User: Which surface does this antibody Fv cover on the U-box domain of Arabidopsis thaliana U-box domain-containing protein 18?

Target: LKVEDLLCPISLEIMTDPVVIETGHTYDRSSITKWFGSGNITCPITGKILTSTELVDNVSVRQVIRKHCKTNGIV

Starting Fv: VH: EVQLVESGAEVKKPGSSVKVSCKASGYNFIFSAIHWVRQAPGQGLEWMGGIIPFVDDAYYAQKFQGRVTITADESTSTAYMELSSLRSEDTAVYYCARFRYLSPDGRDVWGQGTTVTVSS VL: QSALTQPASVSGSLGQSVTISCTGTSSDIGGNGFISWYQQHPGKAPNLMIYETTRASGVSNRFSGSKSGNTASLTISGLQAEDEADYYCSSRTVDRIIVFGGGTKLTVL

Predicted starting complex, target first:
Amino acid sequence: LKVEDLLCPISLEIMTDPVVIETGHTYDRSSITKWFGSGNITCPITGKILTSTELVDNVSVRQVIRKHCKTNGIV
Amino acid sequence: EVQLVESGAEVKKPGSSVKVSCKASGYNFIFSAIHWVRQAPGQGLEWMGGIIPFVDDAYYAQKFQGRVTITADESTSTAYMELSSLRSEDTAVYYCARFRYLSPDGRDVWGQGTTVTVSS
Amino acid sequence: QSALTQPASVSGSLGQSVTISCTGTSSDIGGNGFISWYQQHPGKAPNLMIYETTRASGVSNRFSGSKSGNTASLTISGLQAEDEADYYCSSRTVDRIIVFGGGTKLTVL
């Protein structure tokens, strides 16, 4: 379990609502929404200009985080 | 509502260690990193390291690698920073901080600072 | 070990504008770094003013941040007496390493 896979690259916090953007990178929904709302239409990690700001749930990452919580008694 | 409360001031001799605590309240302690930043008298801010309690993952500035240990106790919502082999130049105010600007309800929160004085 | 360079001091008159620069490298400011600006009054903990180009909650629109190449800038317009403080830029890379600039003392004349 790599901590980097569970962290939002923007906030450096454990993601609670992981979403994927056009480049395939995952962010917490609240952080990437604010990033886009500030006028940025780029991928924060790569700097690539996006053609869409659509967000898609990252079910796999969410399940990993939830499994870690369950295994360690974290609610 | 979010608070970080640090332990009291310390006076230490060279060569000893100091351990500063940072008790968090008002948020879910395990999901947010706690950072440690120090400031020597009349000097600038210096990041020392941080910890993410969710996975018990600590990380450090290169300058402090080997001398600083950062830990977290989930049961008491408390982070700790221990600095060993103290020298006079380690005299500083030590802050813990939570950086969360881009969250919907995020706020930077800083502890009040802990003064550590290293003198013979 | 700081990679961020700020002027040691800047000054401006009441009502004027001042800009504080923060110069780093392509790994700090010019590419992957997330730049923040902090204000610190004497005896107080630092206070976040700007993350990238977004003002922190409650921060006056007199404060603005910009970034171009390897340089970030904090501009304060309409200077007021309470703006007299130390200002720090900070860079956070995707490696989770945080670096502070050396700080700039702003004097309001």

Expert: It covers a largely hydrophobic loop bearing a glutamate, along with parts of the neighboring helices. All structures and binding outcomes here are computed from models, not measured. Numbering runs sequentially along each chain; I label antibody residues heavy or light, and unlabelled ones belong to the target.

User: The first design combines heavy F54L and light T93S. Heavy F54, in CDR-H2, touches L6, I14, H68, C69 and I74; light T93 has no stable contact. Is binding increased, decreased or unchanged?

Expert: Essentially unchanged in the prediction, so the starting design stays. Leucine keeps I14 and H68, and its backbone hydrogen-bonds to N72, suggesting the aromatic ring is dispensable.

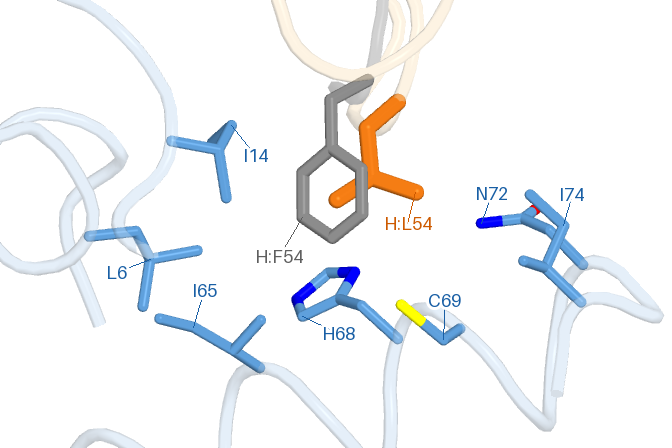
Heavy F54L, old side chain gray and new orange, with target residues including I14, H68 and N72 in blue. Only one of the repeated predictions is pictured each time, with dashes for its possible hydrogen bonds; a bond that most other predictions lack is treated as absent in the text.

User: Next come heavy F31I, F54N and F99K. Heavy F31 and F54 both rest against I14, C69 and I74, while heavy F99 grazes S11 and E13. Agree or disagree that this binds better?

Expert: Disagree; predicted binding is far worse, and no reliable pose emerges. Removing three aromatic rings may cost too much packing, but their effects cannot be separated.

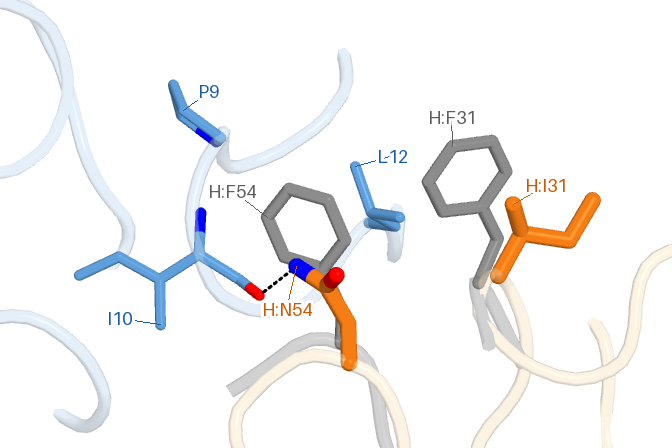
Heavy F54N and F31I, with the old binder overlaid on the new pose and target P9, I10 and L12.

User: How does heavy L102G, in CDR-H3, change binding? The leucine lies against I10.

Expert: It leaves modelled binding about as is, and is not kept. Glycine's backbone hydrogen-bonds to S31, perhaps offsetting the lost packing.

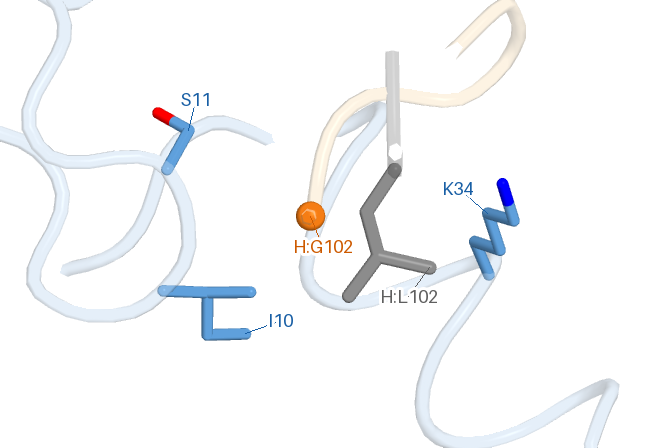
Heavy L102G with target I10, S11 and K34.

User: Heavy Y101 has no consistent target contact. Is binding gained or reduced with heavy Y101E?

Expert: Greatly reduced, by prediction. The pose becomes uncertain, so contacts offer no explanation; possibly the ring supports CDR-H3, or a charge is unwelcome here.

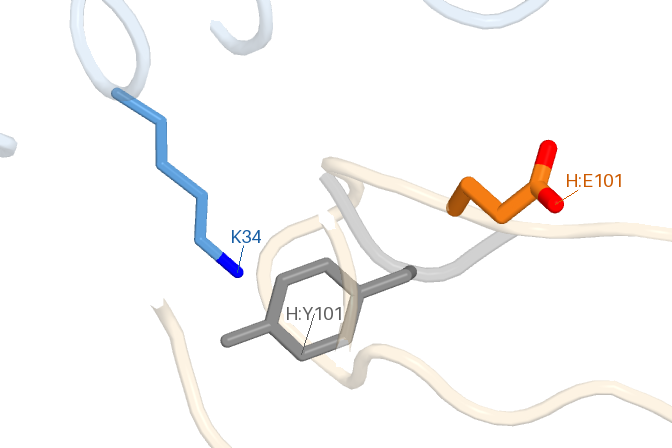
Heavy Y101E with target K34.

User: Which way does affinity shift with heavy F54L, heavy L102N and light F34W? The original residues touch the I14 and H68 patch, I10 and P44, respectively.

Expert: Downward; predicted affinity drops, with no dependable pose. Heavy F54L is tolerated in the first design, so suspicion falls on the other two mutations.

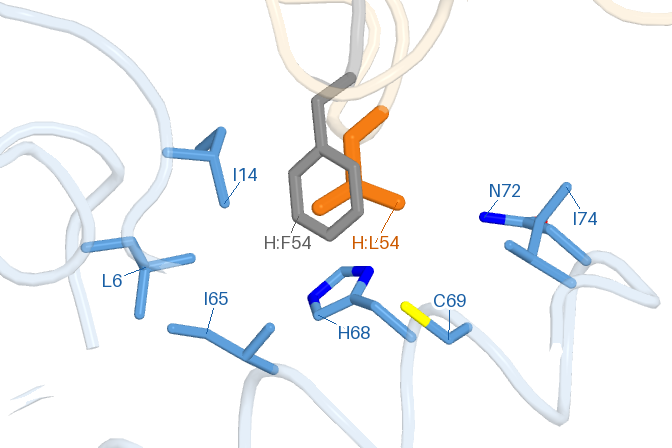
Heavy F54L with target L6, I14, H68 and C69.

User: Classify the effect of heavy A33Y, heavy F99H and light F34H. Heavy A33 brushes L12, heavy F99 skims S11 and E13, and light F34 sits against P44.

Expert: Predicted binding is sharply decreased, and the Fv has no convincing placement. Crowding by tyrosine or loss of hydrophobic packing could contribute. The start remains the best design so far.

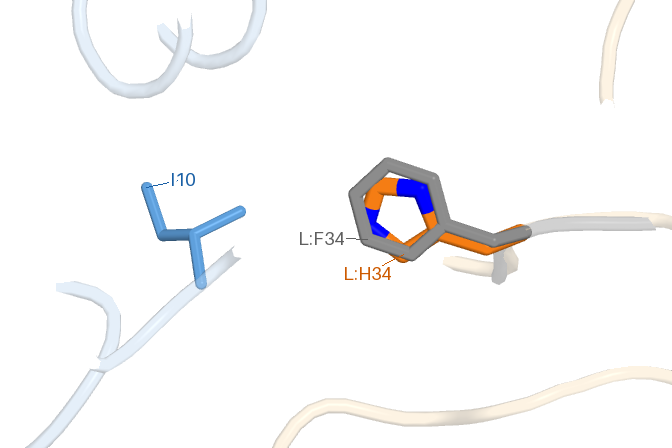
Light F34H and target I10, with the old binder overlaid on the new pose.

User: Now pair heavy F54L with light T54I. The phenylalanine covers the I14 and H68 patch; the threonine, in CDR-L2, hydrogen-bonds to S38. Would you agree this is a better binder?

Expert: Yes, it is predicted to bind better, and both mutations carry forward. Heavy L54 retains I14 and H68, while light I54 meets W35 and S38. Nonpolar contact with tryptophan plausibly outweighs the lost hydrogen bond, though light T54I is not tested alone.

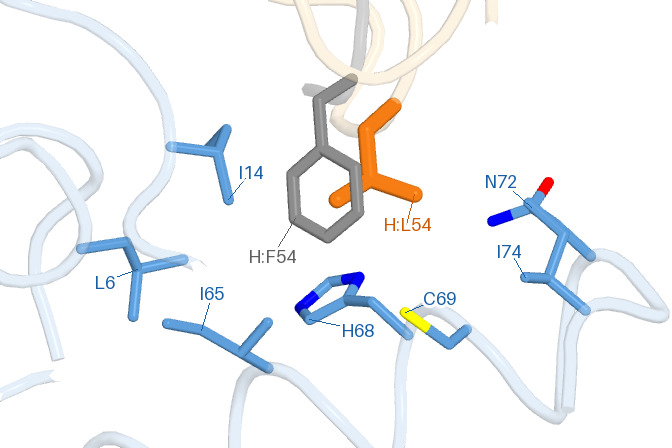
Heavy F54L with target I14, H68, C69 and I74.

User: What does heavy V55F do to binding? This CDR-H2 valine now touches V3 and H68.

Expert: It boosts computed binding slightly, giving the best design so far. Phenylalanine also reaches L6 and I14, probably filling the hydrophobic patch more fully, although heavy L54 loses H68.

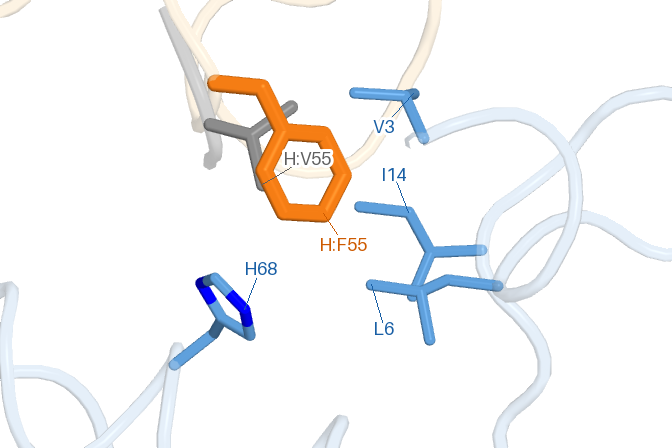
Heavy V55F with target V3, L6, I14 and H68.

User: Is binding gained or reduced with heavy F55Q and light I54Q? Heavy F55 spans V3, L6, I14 and H68; light I54 contacts W35 and S38.

Expert: Reduced in the model, so neither stays. Heavy Q55 keeps only V3, and light Q54 trades W35 for a hydrogen bond to the K34 backbone. The heavy R100 salt bridge to E13 also disappears. Polar amides seem a poor match for at least one of these patches.

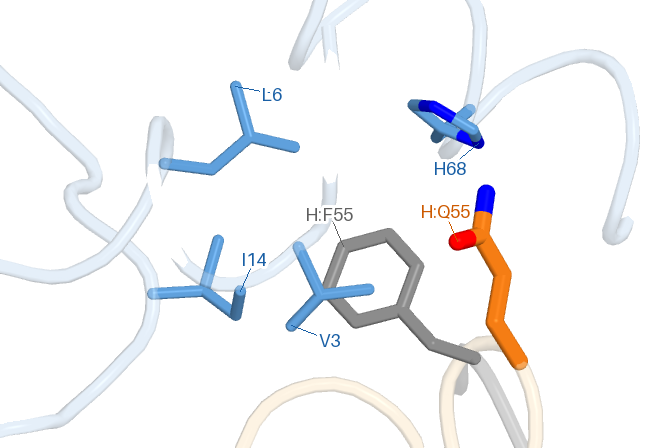
Heavy F55Q with target V3, L6, I14 and H68.

User: Predict the affinity shift for heavy A33Y, heavy P104D and light F34V. Currently the alanine grazes E13, the proline meets S30 and the phenylalanine meets P44.

Expert: Steeply downward is the prediction, without a trustworthy pose. This is the second setback combining heavy A33Y with a replacement of light F34, which casts doubt on both without isolating either.

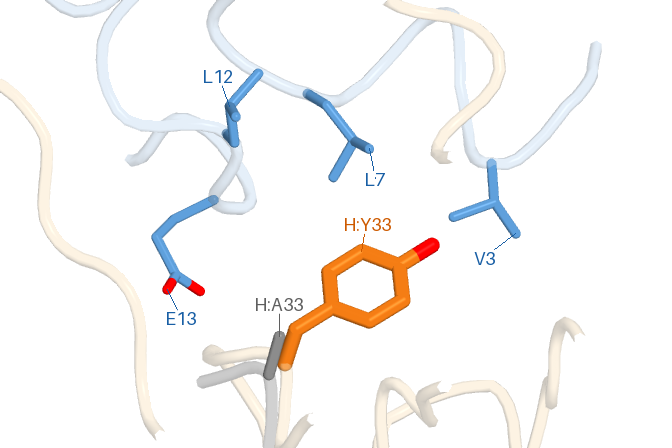
Heavy A33Y with target V3, L7, L12 and E13.

User: How would you classify heavy S103A with light I54T and R92N? Heavy S103 hydrogen-bonds through its backbone to K34, and light I54 touches W35 and S38. Light R92, in CDR-L3, contacts L12 and hydrogen-bonds to the P9 and I10 backbones.

Expert: Expected binding is decreased, so the design is set aside. Heavy A103 makes only glancing contact, light T54 bonds to S38 but loses W35, and light N92 retains just L12. The heavy R100 salt bridge goes again. Any of these losses could matter.

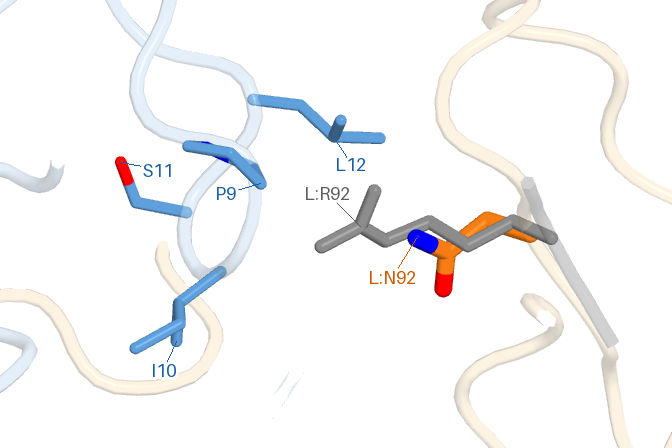
Light R92N with target P9, I10, S11 and L12.

User: Consider heavy I52V, heavy Y101F and light D95G. Heavy I52 touches L7 and I14, heavy Y101 now touches S11, and light D95 has no lasting contact. Agree or disagree that this beats the best design so far?

Expert: Disagree; predicted binding is about equal, and nothing carries forward. Both heavy replacements keep their partners, and light G95 brushes L12. Set beside heavy Y101E, this suggests the tyrosine's ring matters more than its hydroxyl.

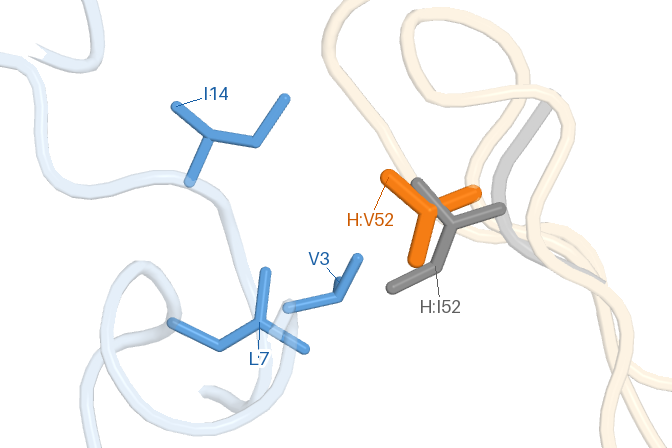
Heavy I52V with target V3, L7 and I14.

User: How do heavy F31L, light R92N and light T93S change binding? Heavy F31, in CDR-H1, lies against C69 and I74, light R92 engages P9, I10 and L12, and light T93 has no regular partner.

Expert: They boost predicted binding, and all three are kept. Heavy L31 holds I74, light N92 holds L12, and light S93 skims L12. Heavy I30 gains N72 and heavy L54 regains H68, so the smaller leucine may let its neighbors settle closer, but no single mutation can take the credit.

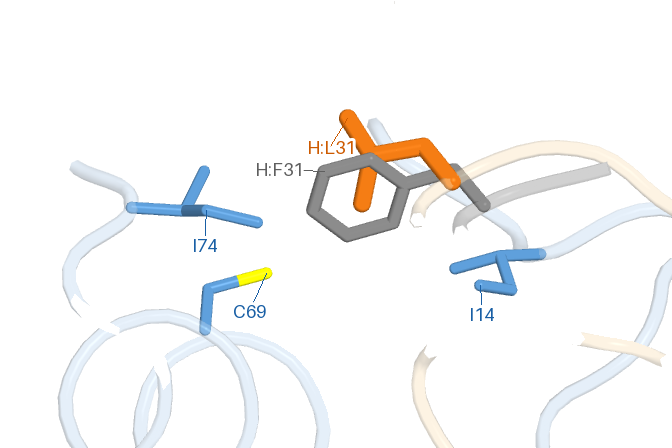
Heavy F31L with target I14, C69 and I74.

User: Light T53 grazes N40, and light N92 rests on L12. Is binding gained or reduced with light T53Q and N92I?

Expert: Reduced, as computed, so both are dropped. Their own contacts persist and do not explain it. Elsewhere, heavy R100 loses its salt bridge and heavy L102 its backbone bond to S31, hinting at a shifted fit.

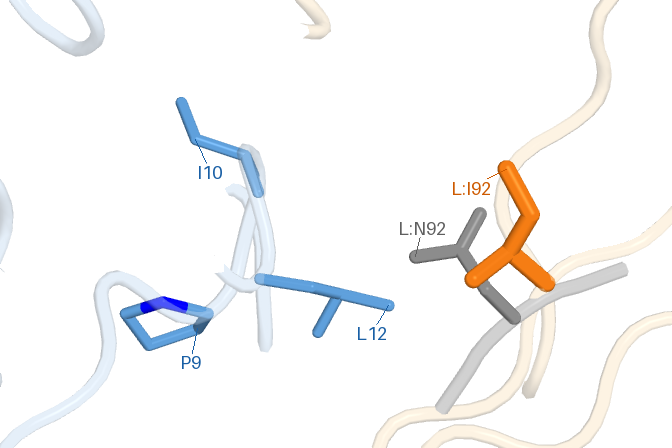
Light N92I with target P9, I10 and L12.

User: In which direction do heavy I52M, light G30F and light S93L move affinity? Heavy I52 contacts L7 and I14, light G30 has no stable partner, and light S93 skims L12.

Expert: Neither; predicted affinity is about unchanged, and none is kept. Methionine covers the same hydrophobic pair, while the larger light side chains find no new partners, which may explain the tie.

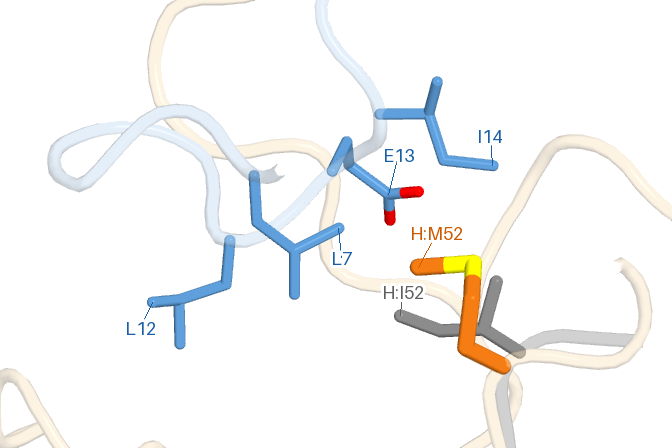
Heavy I52M with target L7, L12, E13 and I14.

User: Which design is best overall?

Expert: The one carrying heavy F31L, F54L and V55F with light T54I, R92N and T93S. It is predicted to bind far better than the start, with moderate confidence in its modelled interface.

Final Fv: VH: EVQLVESGAEVKKPGSSVKVSCKASGYNFILSAIHWVRQAPGQGLEWMGGIIPLFDDAYYAQKFQGRVTITADESTSTAYMELSSLRSEDTAVYYCARFRYLSPDGRDVWGQGTTVTVSS VL: QSALTQPASVSGSLGQSVTISCTGTSSDIGGNGFISWYQQHPGKAPNLMIYETIRASGVSNRFSGSKSGNTASLTISGLQAEDEADYYCSSNSVDRIIVFGGGTKLTVL

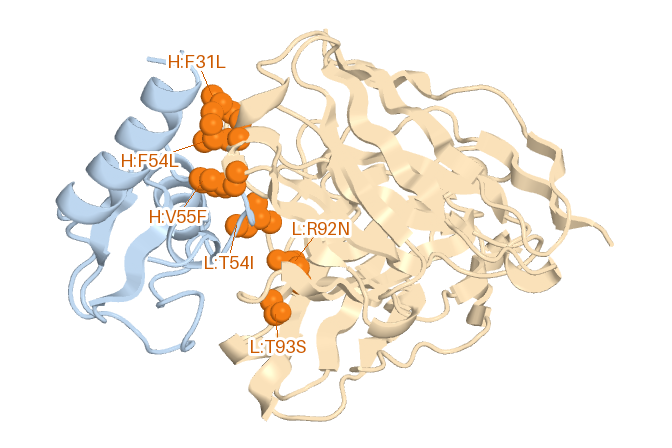
The final complex, target pale blue and binder pale orange, with side chains that differ from the start as orange spheres.

User: What does this target want from a binder?

Expert: The predictions favor hydrophobic coverage around a polar anchor. Heavy 52, 54 and 55 cover V3, L6, L7, I14 and H68: heavy 52 accepts isoleucine, valine or methionine, leucine suffices at heavy 54, and phenylalanine has a slight edge over valine at heavy 55. The favored combinations also place heavy L31 against I74, light I54 against W35 and light N92 against L12.

The anchor appears to be E13, held by hydrogen bonds from heavy S32 and A33 and the heavy R100 salt bridge, whose loss repeatedly accompanies weaker predicted binding. The predictions also favor an aromatic ring over glutamate at heavy 101. With less certainty, because these mutations come in groups, they argue against replacing light F34 or heavy F99, putting tyrosine at heavy 33, or placing polar side chains at heavy 54, heavy 55 or light 54.